# Mutating a nanobody against a Burkholderiales ABM domain protein

The target was an ABM domain-containing protein from Burkholderiales, and the sequence used may be a single domain of it. The site spanned two helical segments, neighbouring loops and a short stretch of strand.

Target sequence: MIRVIYRWRVDPERAEEFAAAWREVTRHIQQACPDARGSVLLKSQLDAHVYLAVARWDSIDAWRDSREAEDLVPAPLVERMRAAAGGPASYEIFDELPDWAPH

Starting nanobody: QVQLVESGGGLVQAGGSLRLSCAASGFIFRHHEMYWYRQAPGKEREWVAAIGMAGRRKEYADSVKGRFTISRDNAKNTVYLQMNSLKPEDTAVYYCYVQESGEYWGQGTQVTVSA

Predicted structure:
């Protein structure tokens, strides 16, 4: 299991538009990709411009394959999200570590 | 090591066109989305365009949509920006960008649009 953490700096005046577009994009990904295990969008309490999405995937290969497909989400939806956010997310990819203790 | 080299900038009159190129090396180019940003004097760097790995998905900032076209050639490890109907407000240094193991920027190419 991996986590992909996306980060945007969003103009607060466009935040509702961004969040609505993000929701539509995420719905398409989850419908098309059984290896996508959910995603949540977070708004920073300390900086009103900052939004994170935390996505869970079965593997890095599954995540990479979804990006290479490019047709899983209609291009106008991704364009709307990125335009509302003022650009693409930066992201970082993490392995999930054991929660408590290794067995 | 990741390297991005922009070219094709210059001075052009309003209404004119320019084509920028960005030669990429040091990473598997076809596995990455590519981006153009620009920075006008005294302003923050802003996103201009993005292109997906296969070159089919393209996105643009509202200010350039309909005037600029992003493209890529994965055989040549090169991303392009065709800029048409240029305006004085398009004057900026244009940067190629990729997120690989970190954030990588080219040195930039100057575009100057005179009235």
């Amino acid at each position: 299991m991996i986590r992909v953490i996306y980060r945007w700096r969003v103009d607060p005046e466009r935040a509702e538009e961004f969040a609505a577009a993000w929701r539509e994009v995420t719905r398409h990904i989850q419908q098309a990709c059984p290896d996508a295990r959910g995603s949540v969008l977070l708004k920073s309490q300390l900086d009103a411009h900052v939004y994170l999405a935390v996505a869970r995937w079965d593997s890095i290969d599954a995540w990479r394959d979804s990006r290479e497909a490019e047709d899983l989400v209609p291009a106008p939806l991704v364009e709307r999200m990125r335009a509302a956010a003022g650009g693409p997310a930066s992201y970082e990819i993490f392995d999930e570590l054991p929660d408590w203790a290794p067995h | 090591q990741v390297q991005l080299v922009e070219s094709g900038g210059g001075l052009v009159q309003a209404g004119g066109s320019l084509r920028l190129s960005c030669a990429a090396s040091g990473f598997i180019f076809r596995h990455h989305e590519m981006y153009w940003y620009r920075q006008a004097p005294g302003k923050e760097r802003e996103w201009v365009a993005a292109i997906g790995m296969a070159g089919r998905r393209k996105e643009y900032a509202d200010s350039v949509k309909g005037r600029f076209t992003i493209s890529r050639d994965n055989a040549k490890n090169t991303v392009y920006l065709q800029m048409n109907s240029l305006k004085p407000e398009d004057t900026a240094v244009y940067y190629c960008y990729v997120q690989e193991s970190g954030e990588y920027w080219g040195q930039g190419t100057q575009v100057t649009v005179s009235a």

Numbering runs sequentially along each chain, not by an antibody scheme. All structures and outcomes here were computed, and none was checked by experiment.

At the start, the nanobody's CDR2 lay against target E70, its framework residue W47 rested on the loop around target P88, and CDR3 reached the strand. Each mutant was compared with the parent sequence, meaning the best design up to that point.

## R56->K

R56->K, in CDR2, was predicted to be harmless, and the parent sequence was retained. The arginine had made a backbone hydrogen bond with target E70, whereas the lysine packed against that residue. Either long, basic side chain seemed acceptable beside this acidic loop.

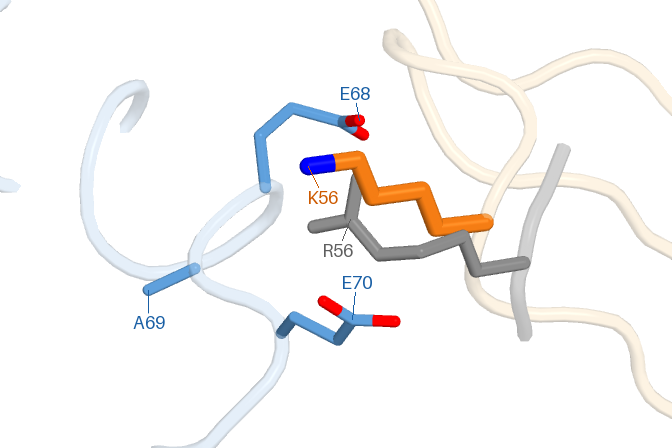
R56->K near target E68, A69 and E70, with the old side chain gray, the new one orange and target residues blue. Dashes in these pictures mark polar contacts in a single prediction; a bond that most other predictions lack is treated as absent in the text.

## E33->Y

The CDR1 mutant E33->Y was predicted to bind far more weakly. The glutamate had formed salt bridges with target R67 and R82, and with tyrosine the complex could not be modelled reliably. A bulky, neutral ring was probably a poor substitute for a carboxylate between arginines.

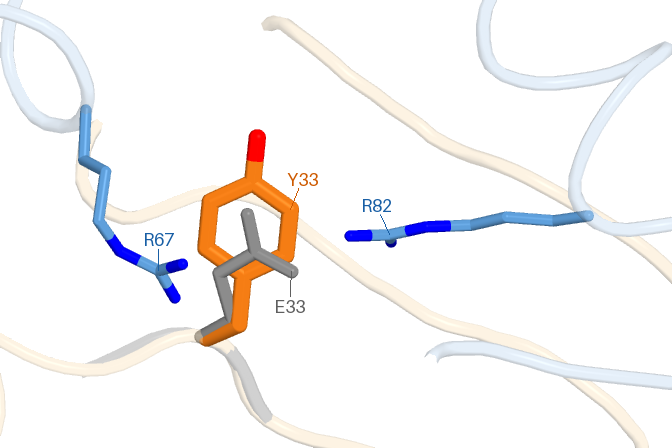
E33->Y laid onto the parent's pose, with target R67 and R82.

## Q99->F

Q99->F, in CDR3, underperformed badly in silico. The glutamine had lain against target S90 and Y91 and hydrogen-bonded to the Y91 backbone. Phenylalanine has no polar group to offer a strand's backbone, which may be why no dependable binding mode emerged.

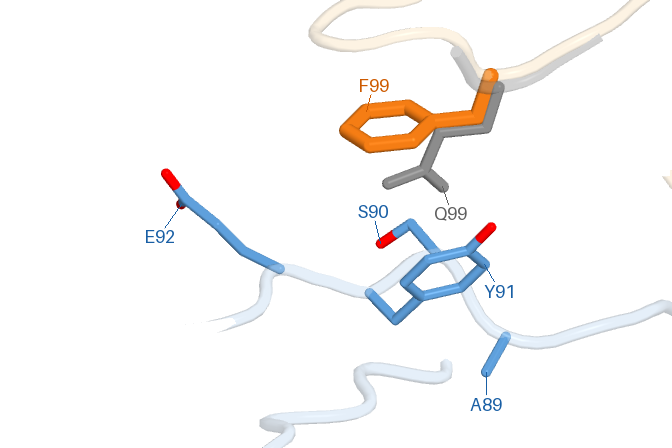
Q99->F laid onto the parent's pose, with target A89, S90, Y91 and E92.

## Q99->W

Q99->W was predicted to be harmful. Tryptophan still touched target S90 but lacked the hydrogen bond to Y91, and the nanobody shifted. Binder E33 and Y35 found new contacts with target Y91 and A89, respectively, while E33 lost target R82 and binder M53 lost E68 and E70. The new contacts apparently did not repay the losses.

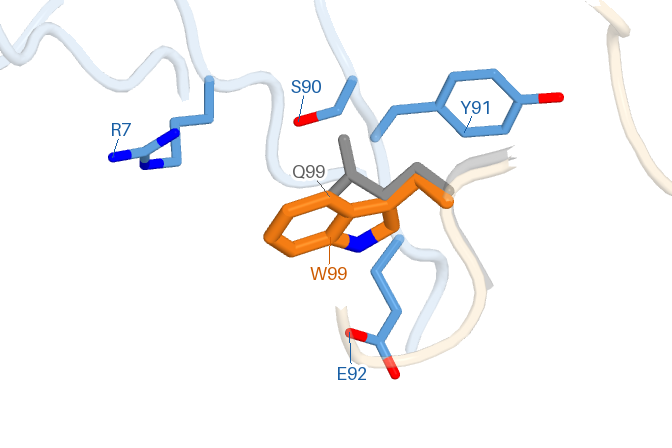
Q99->W with the old binder laid onto the new pose, beside target R7, S90, Y91 and E92.

## R56->Y

The R56->Y mutant was predicted to bind more weakly. The backbone hydrogen bond with target E70 disappeared, and the tyrosine only grazed E68. Since lysine had been tolerated, positive charge or flexibility probably mattered here.

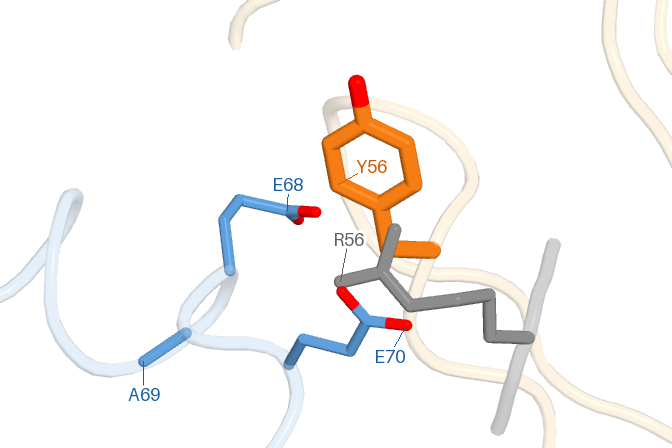
R56->Y beside target E68, A69 and E70.

## G55->Y

G55->Y, also in CDR2, underperformed in silico. The glycine had only brushed target E70, and the tyrosine made no lasting contact. However, binder M53, A54 and R56 all lost their backbone hydrogen bonds with E70, suggesting that glycine had allowed the loop to take the necessary shape.

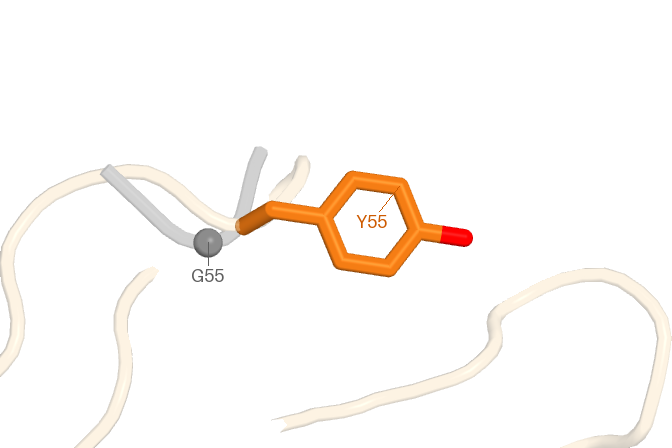
G55->Y, with no target residue close enough to be drawn.

## Q99->L

Predicted binding was much weaker with Q99->L, and the model found no convincing placement for the nanobody. Leucine is near glutamine in size, so bulk alone was an unlikely explanation. What phenylalanine, tryptophan and leucine all lacked was the amide suited to the target's Y91 backbone.

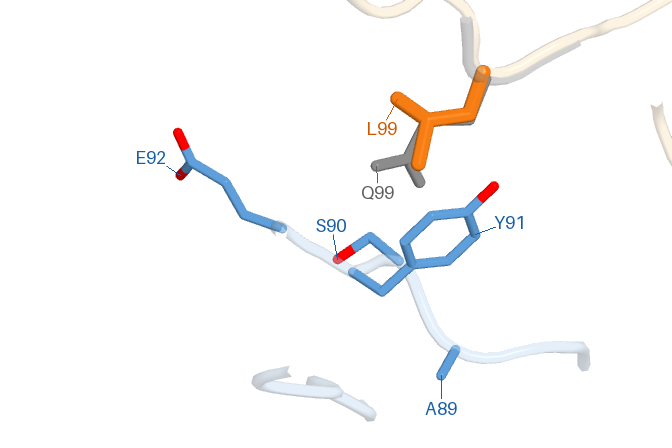
Q99->L laid onto the parent's pose, with target A89, S90, Y91 and E92.

## G52->T and R56->K

Together, G52->T and R56->K outperformed the parent sequence in silico, and both were carried forward. G52 had scarcely reached target E70, but threonine hydrogen-bonded to E68. Position 56 also moved its backbone hydrogen bond from E70 to E68 and packed there.

As the nanobody shifted, its M53 settled against target W63 and R64, giving up its packing on E68 and its bond to E70. Binder E33 lost target R82 but gained Y91. Because R56->K alone had changed little, the threonine was the likelier cause, though the pair may have cooperated.

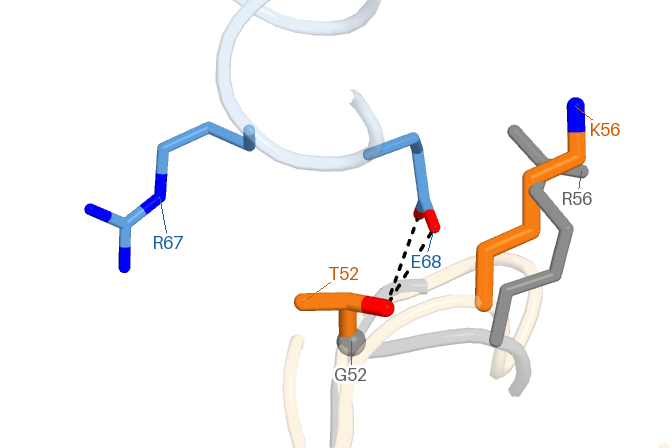
G52->T and R56->K with the old binder laid onto the new pose, beside target R67 and E68.

## H31->D

H31->D, in CDR1, was predicted to be helpful and entered the parent sequence. The histidine had made only a glancing contact with target R64, whereas aspartate formed a salt bridge with it. The gain plausibly came from placing a negative charge beside this basic helix.

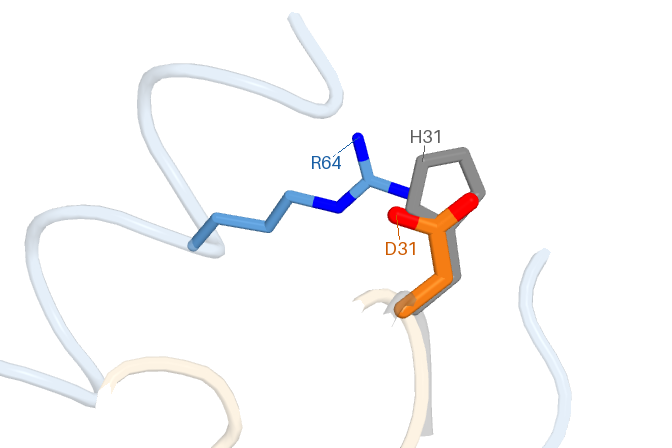
H31->D beside target R64.

## D31->S and R57->A

The double mutant D31->S and R57->A was predicted to bind more weakly. Serine gave up the salt bridge with target R64. In CDR2, R57 had packed against target E68 and A69 and hydrogen-bonded to the R67 backbone, despite lying near that residue's positive charge; alanine hardly reached any of them. Binder M53 also lost contact with R67. Either mutation could have been responsible.

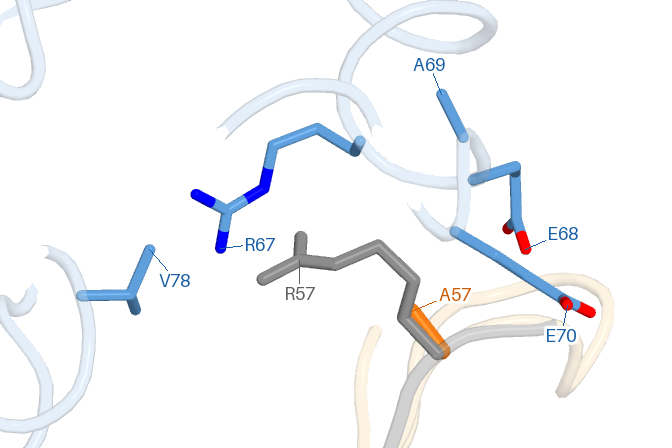
R57->A beside target R67, E68, A69, E70 and V78.

## E33->D

E33->D was predicted to be very harmful. Aspartate kept both the salt bridge with target R67 and the packing against Y91, and even added hydrogen bonds with Y91. The contacts did not explain the result, but charge alone was evidently insufficient, and glutamate's extra reach may have mattered.

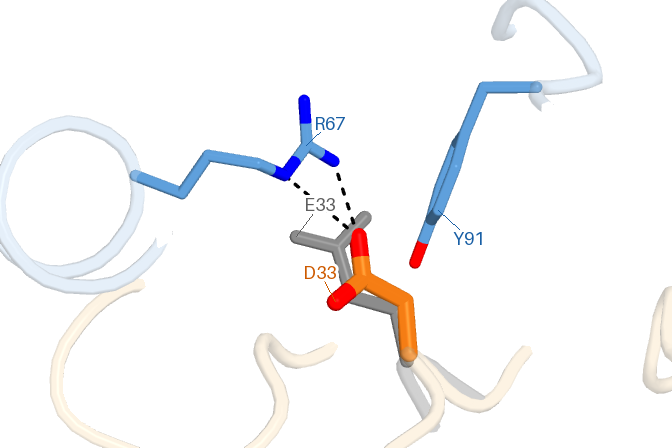
E33->D beside target R67 and Y91.

## T52->G and A54->K

With T52->G and A54->K, predicted binding was essentially unchanged, so the parent sequence stood. Glycine lost the hydrogen bond to target E68. A54 had packed against E68 and bonded to it through the backbone, and K54 made the same kinds of contact with E70 instead.

The nanobody moved, so that its E33 traded target Y91 for R82, its M53 left W63 and R64, and its W47 gained G86. Binder D31 ended up near the like charge of target E68. This looked like an alternative arrangement of similar merit.

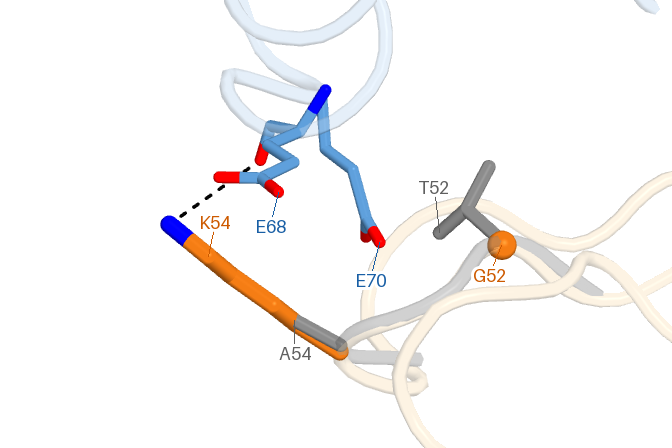
T52->G and A54->K with the old binder laid onto the new pose, beside target E68 and E70.

## E33->V and R57->E

Combining E33->V with R57->E was predicted to weaken binding greatly, and no trustworthy complex was obtained. Valine removed the charge paired with target R67, while glutamate put a negative charge where R57 had packed against target E68. Both changes were chemically unpromising, and their effects could not be separated.

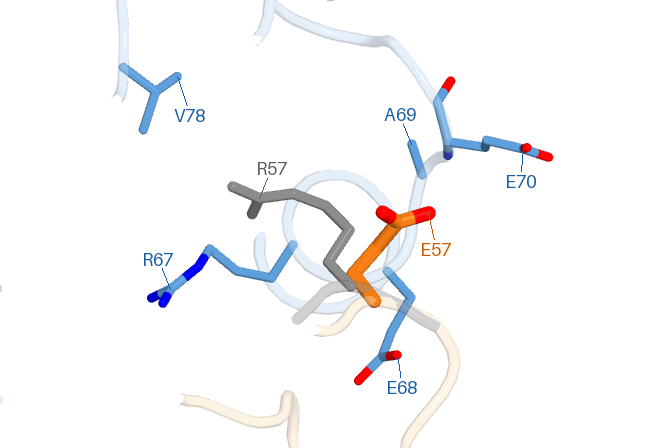
R57->E with target R67, E68, A69, E70 and V78.

## T52->G

On its own, T52->G underperformed by a wide margin in silico. The hydrogen bond to target E68 vanished and the nanobody slid. Binder E33 exchanged target Y91 for R82, and binder Y37 took over contacts with target G87 and P88 from W47 and Y35.

This supported threonine as an anchor for CDR2. It also implied that A54->K had compensated for its absence in the earlier double mutant, perhaps by favoring the acidic E70.

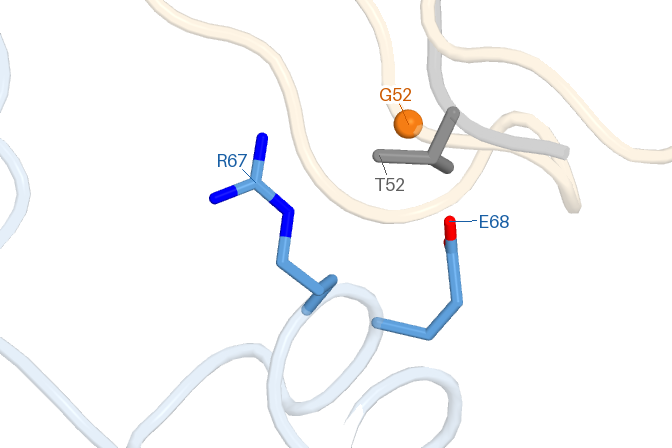
T52->G beside target R67 and E68.

## G55->D

The G55->D mutant was predicted to bind much more weakly. Both residues made only marginal contact with target E68, so the contacts offered little explanation. Repulsion from E68 was possible, but neutral tyrosine had also been unfavorable, pointing to a need for glycine's backbone freedom.

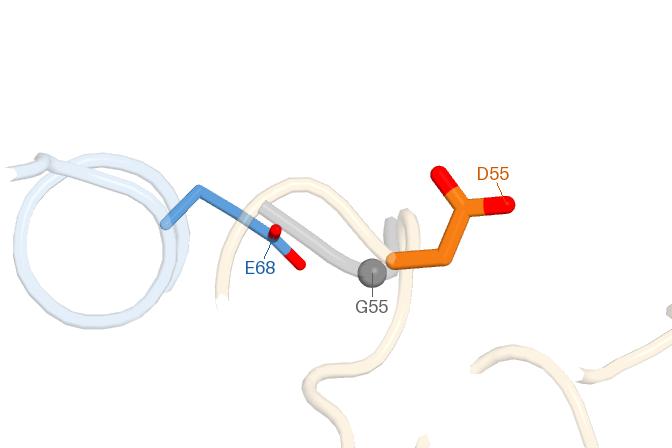
G55->D beside target E68.

## M53->P

M53->P, in CDR2, was predicted to be strongly harmful. Methionine had packed against target W63, R64 and R67 and made a backbone hydrogen bond with E68, whereas proline merely skimmed E68. The nanobody slid much as it had with T52->G. Proline has neither methionine's reach nor a backbone NH, and both deficits probably counted.

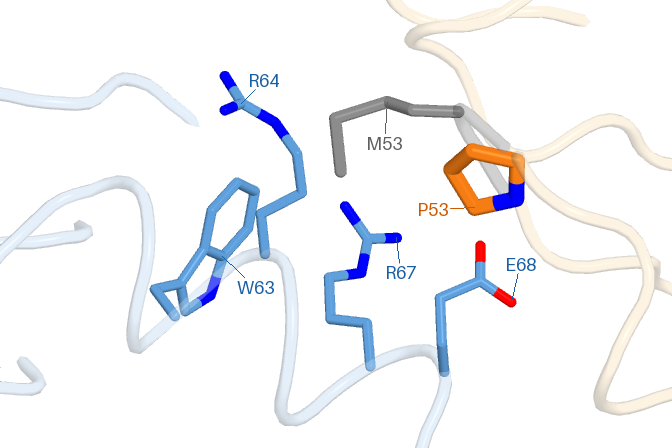
M53->P beside target W63, R64, R67 and E68.

## E59->F

E59->F, at the end of CDR2, was predicted to bind more tightly and was kept. The glutamate had formed a salt bridge with target R82, whereas phenylalanine packed along the helix against A75, V78, E79 and R82. Covering that surface, including the aliphatic parts of the charged side chains, seemed worth more than the ion pair.

Binder Y60 gained a backbone hydrogen bond with target E79, and binder K65 packed against the same residue. R57 moved its hydrogen bond from the target's R67 backbone to that of V73, escaping the nearby positive charge. Binder E33 lost its packing against Y91.

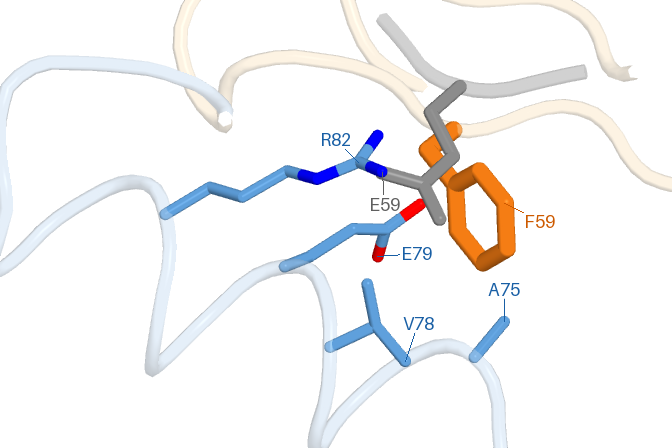
E59->F beside target A75, V78, E79 and R82.

## The final design

The best design carried H31->D, G52->T, R56->K and E59->F. It far outperformed the starting nanobody in silico, and its interface was predicted with confidence.

Final nanobody: QVQLVESGGGLVQAGGSLRLSCAASGFIFRDHEMYWYRQAPGKEREWVAAITMAGKRKFYADSVKGRFTISRDNAKNTVYLQMNSLKPEDTAVYYCYVQESGEYWGQGTQVTVSA

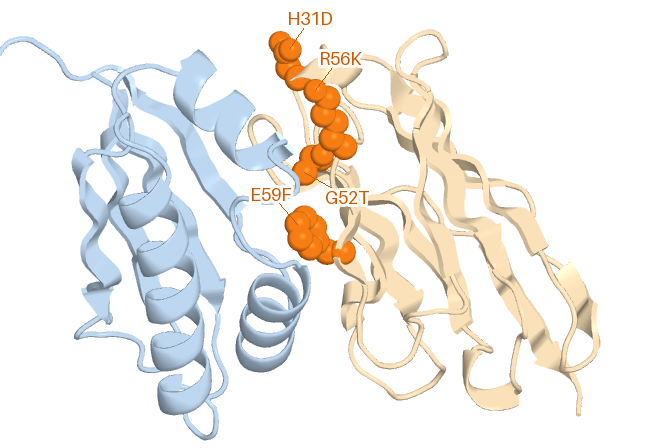
The final complex, with the target pale blue, the binder pale orange and the side chains that differ from the start as orange spheres.

## What the predictions favored at this site

The predictions favored a CDR2 wrapped around target E68, with threonine at binder position 52 and backbone hydrogen bonds from positions 53, 54 and 56. They preferred methionine to proline at 53, glycine at 55, and lysine or arginine at 56. Facing the basic helix, they favored glutamate specifically at 33, paired with target R67. Aspartate at 31 also helped, although its salt bridge with target R64 was not among the final model's contacts.

Elsewhere, they favored an aromatic ring at binder 59 against the helix bearing V78, and glutamine at 99 against the target's Y91 backbone. Binder Y35 and W47 covered target P88, and binder K65 paired with target E79, but these positions were never mutated. R57 was changed only alongside other residues, so its own contribution remained uncertain.

The changes to avoid, by these predictions, were hydrophobic replacements at 99, a shorter or uncharged residue at 33, a side chain at 55, proline at 53, tyrosine at 56, and loss of T52 without compensation.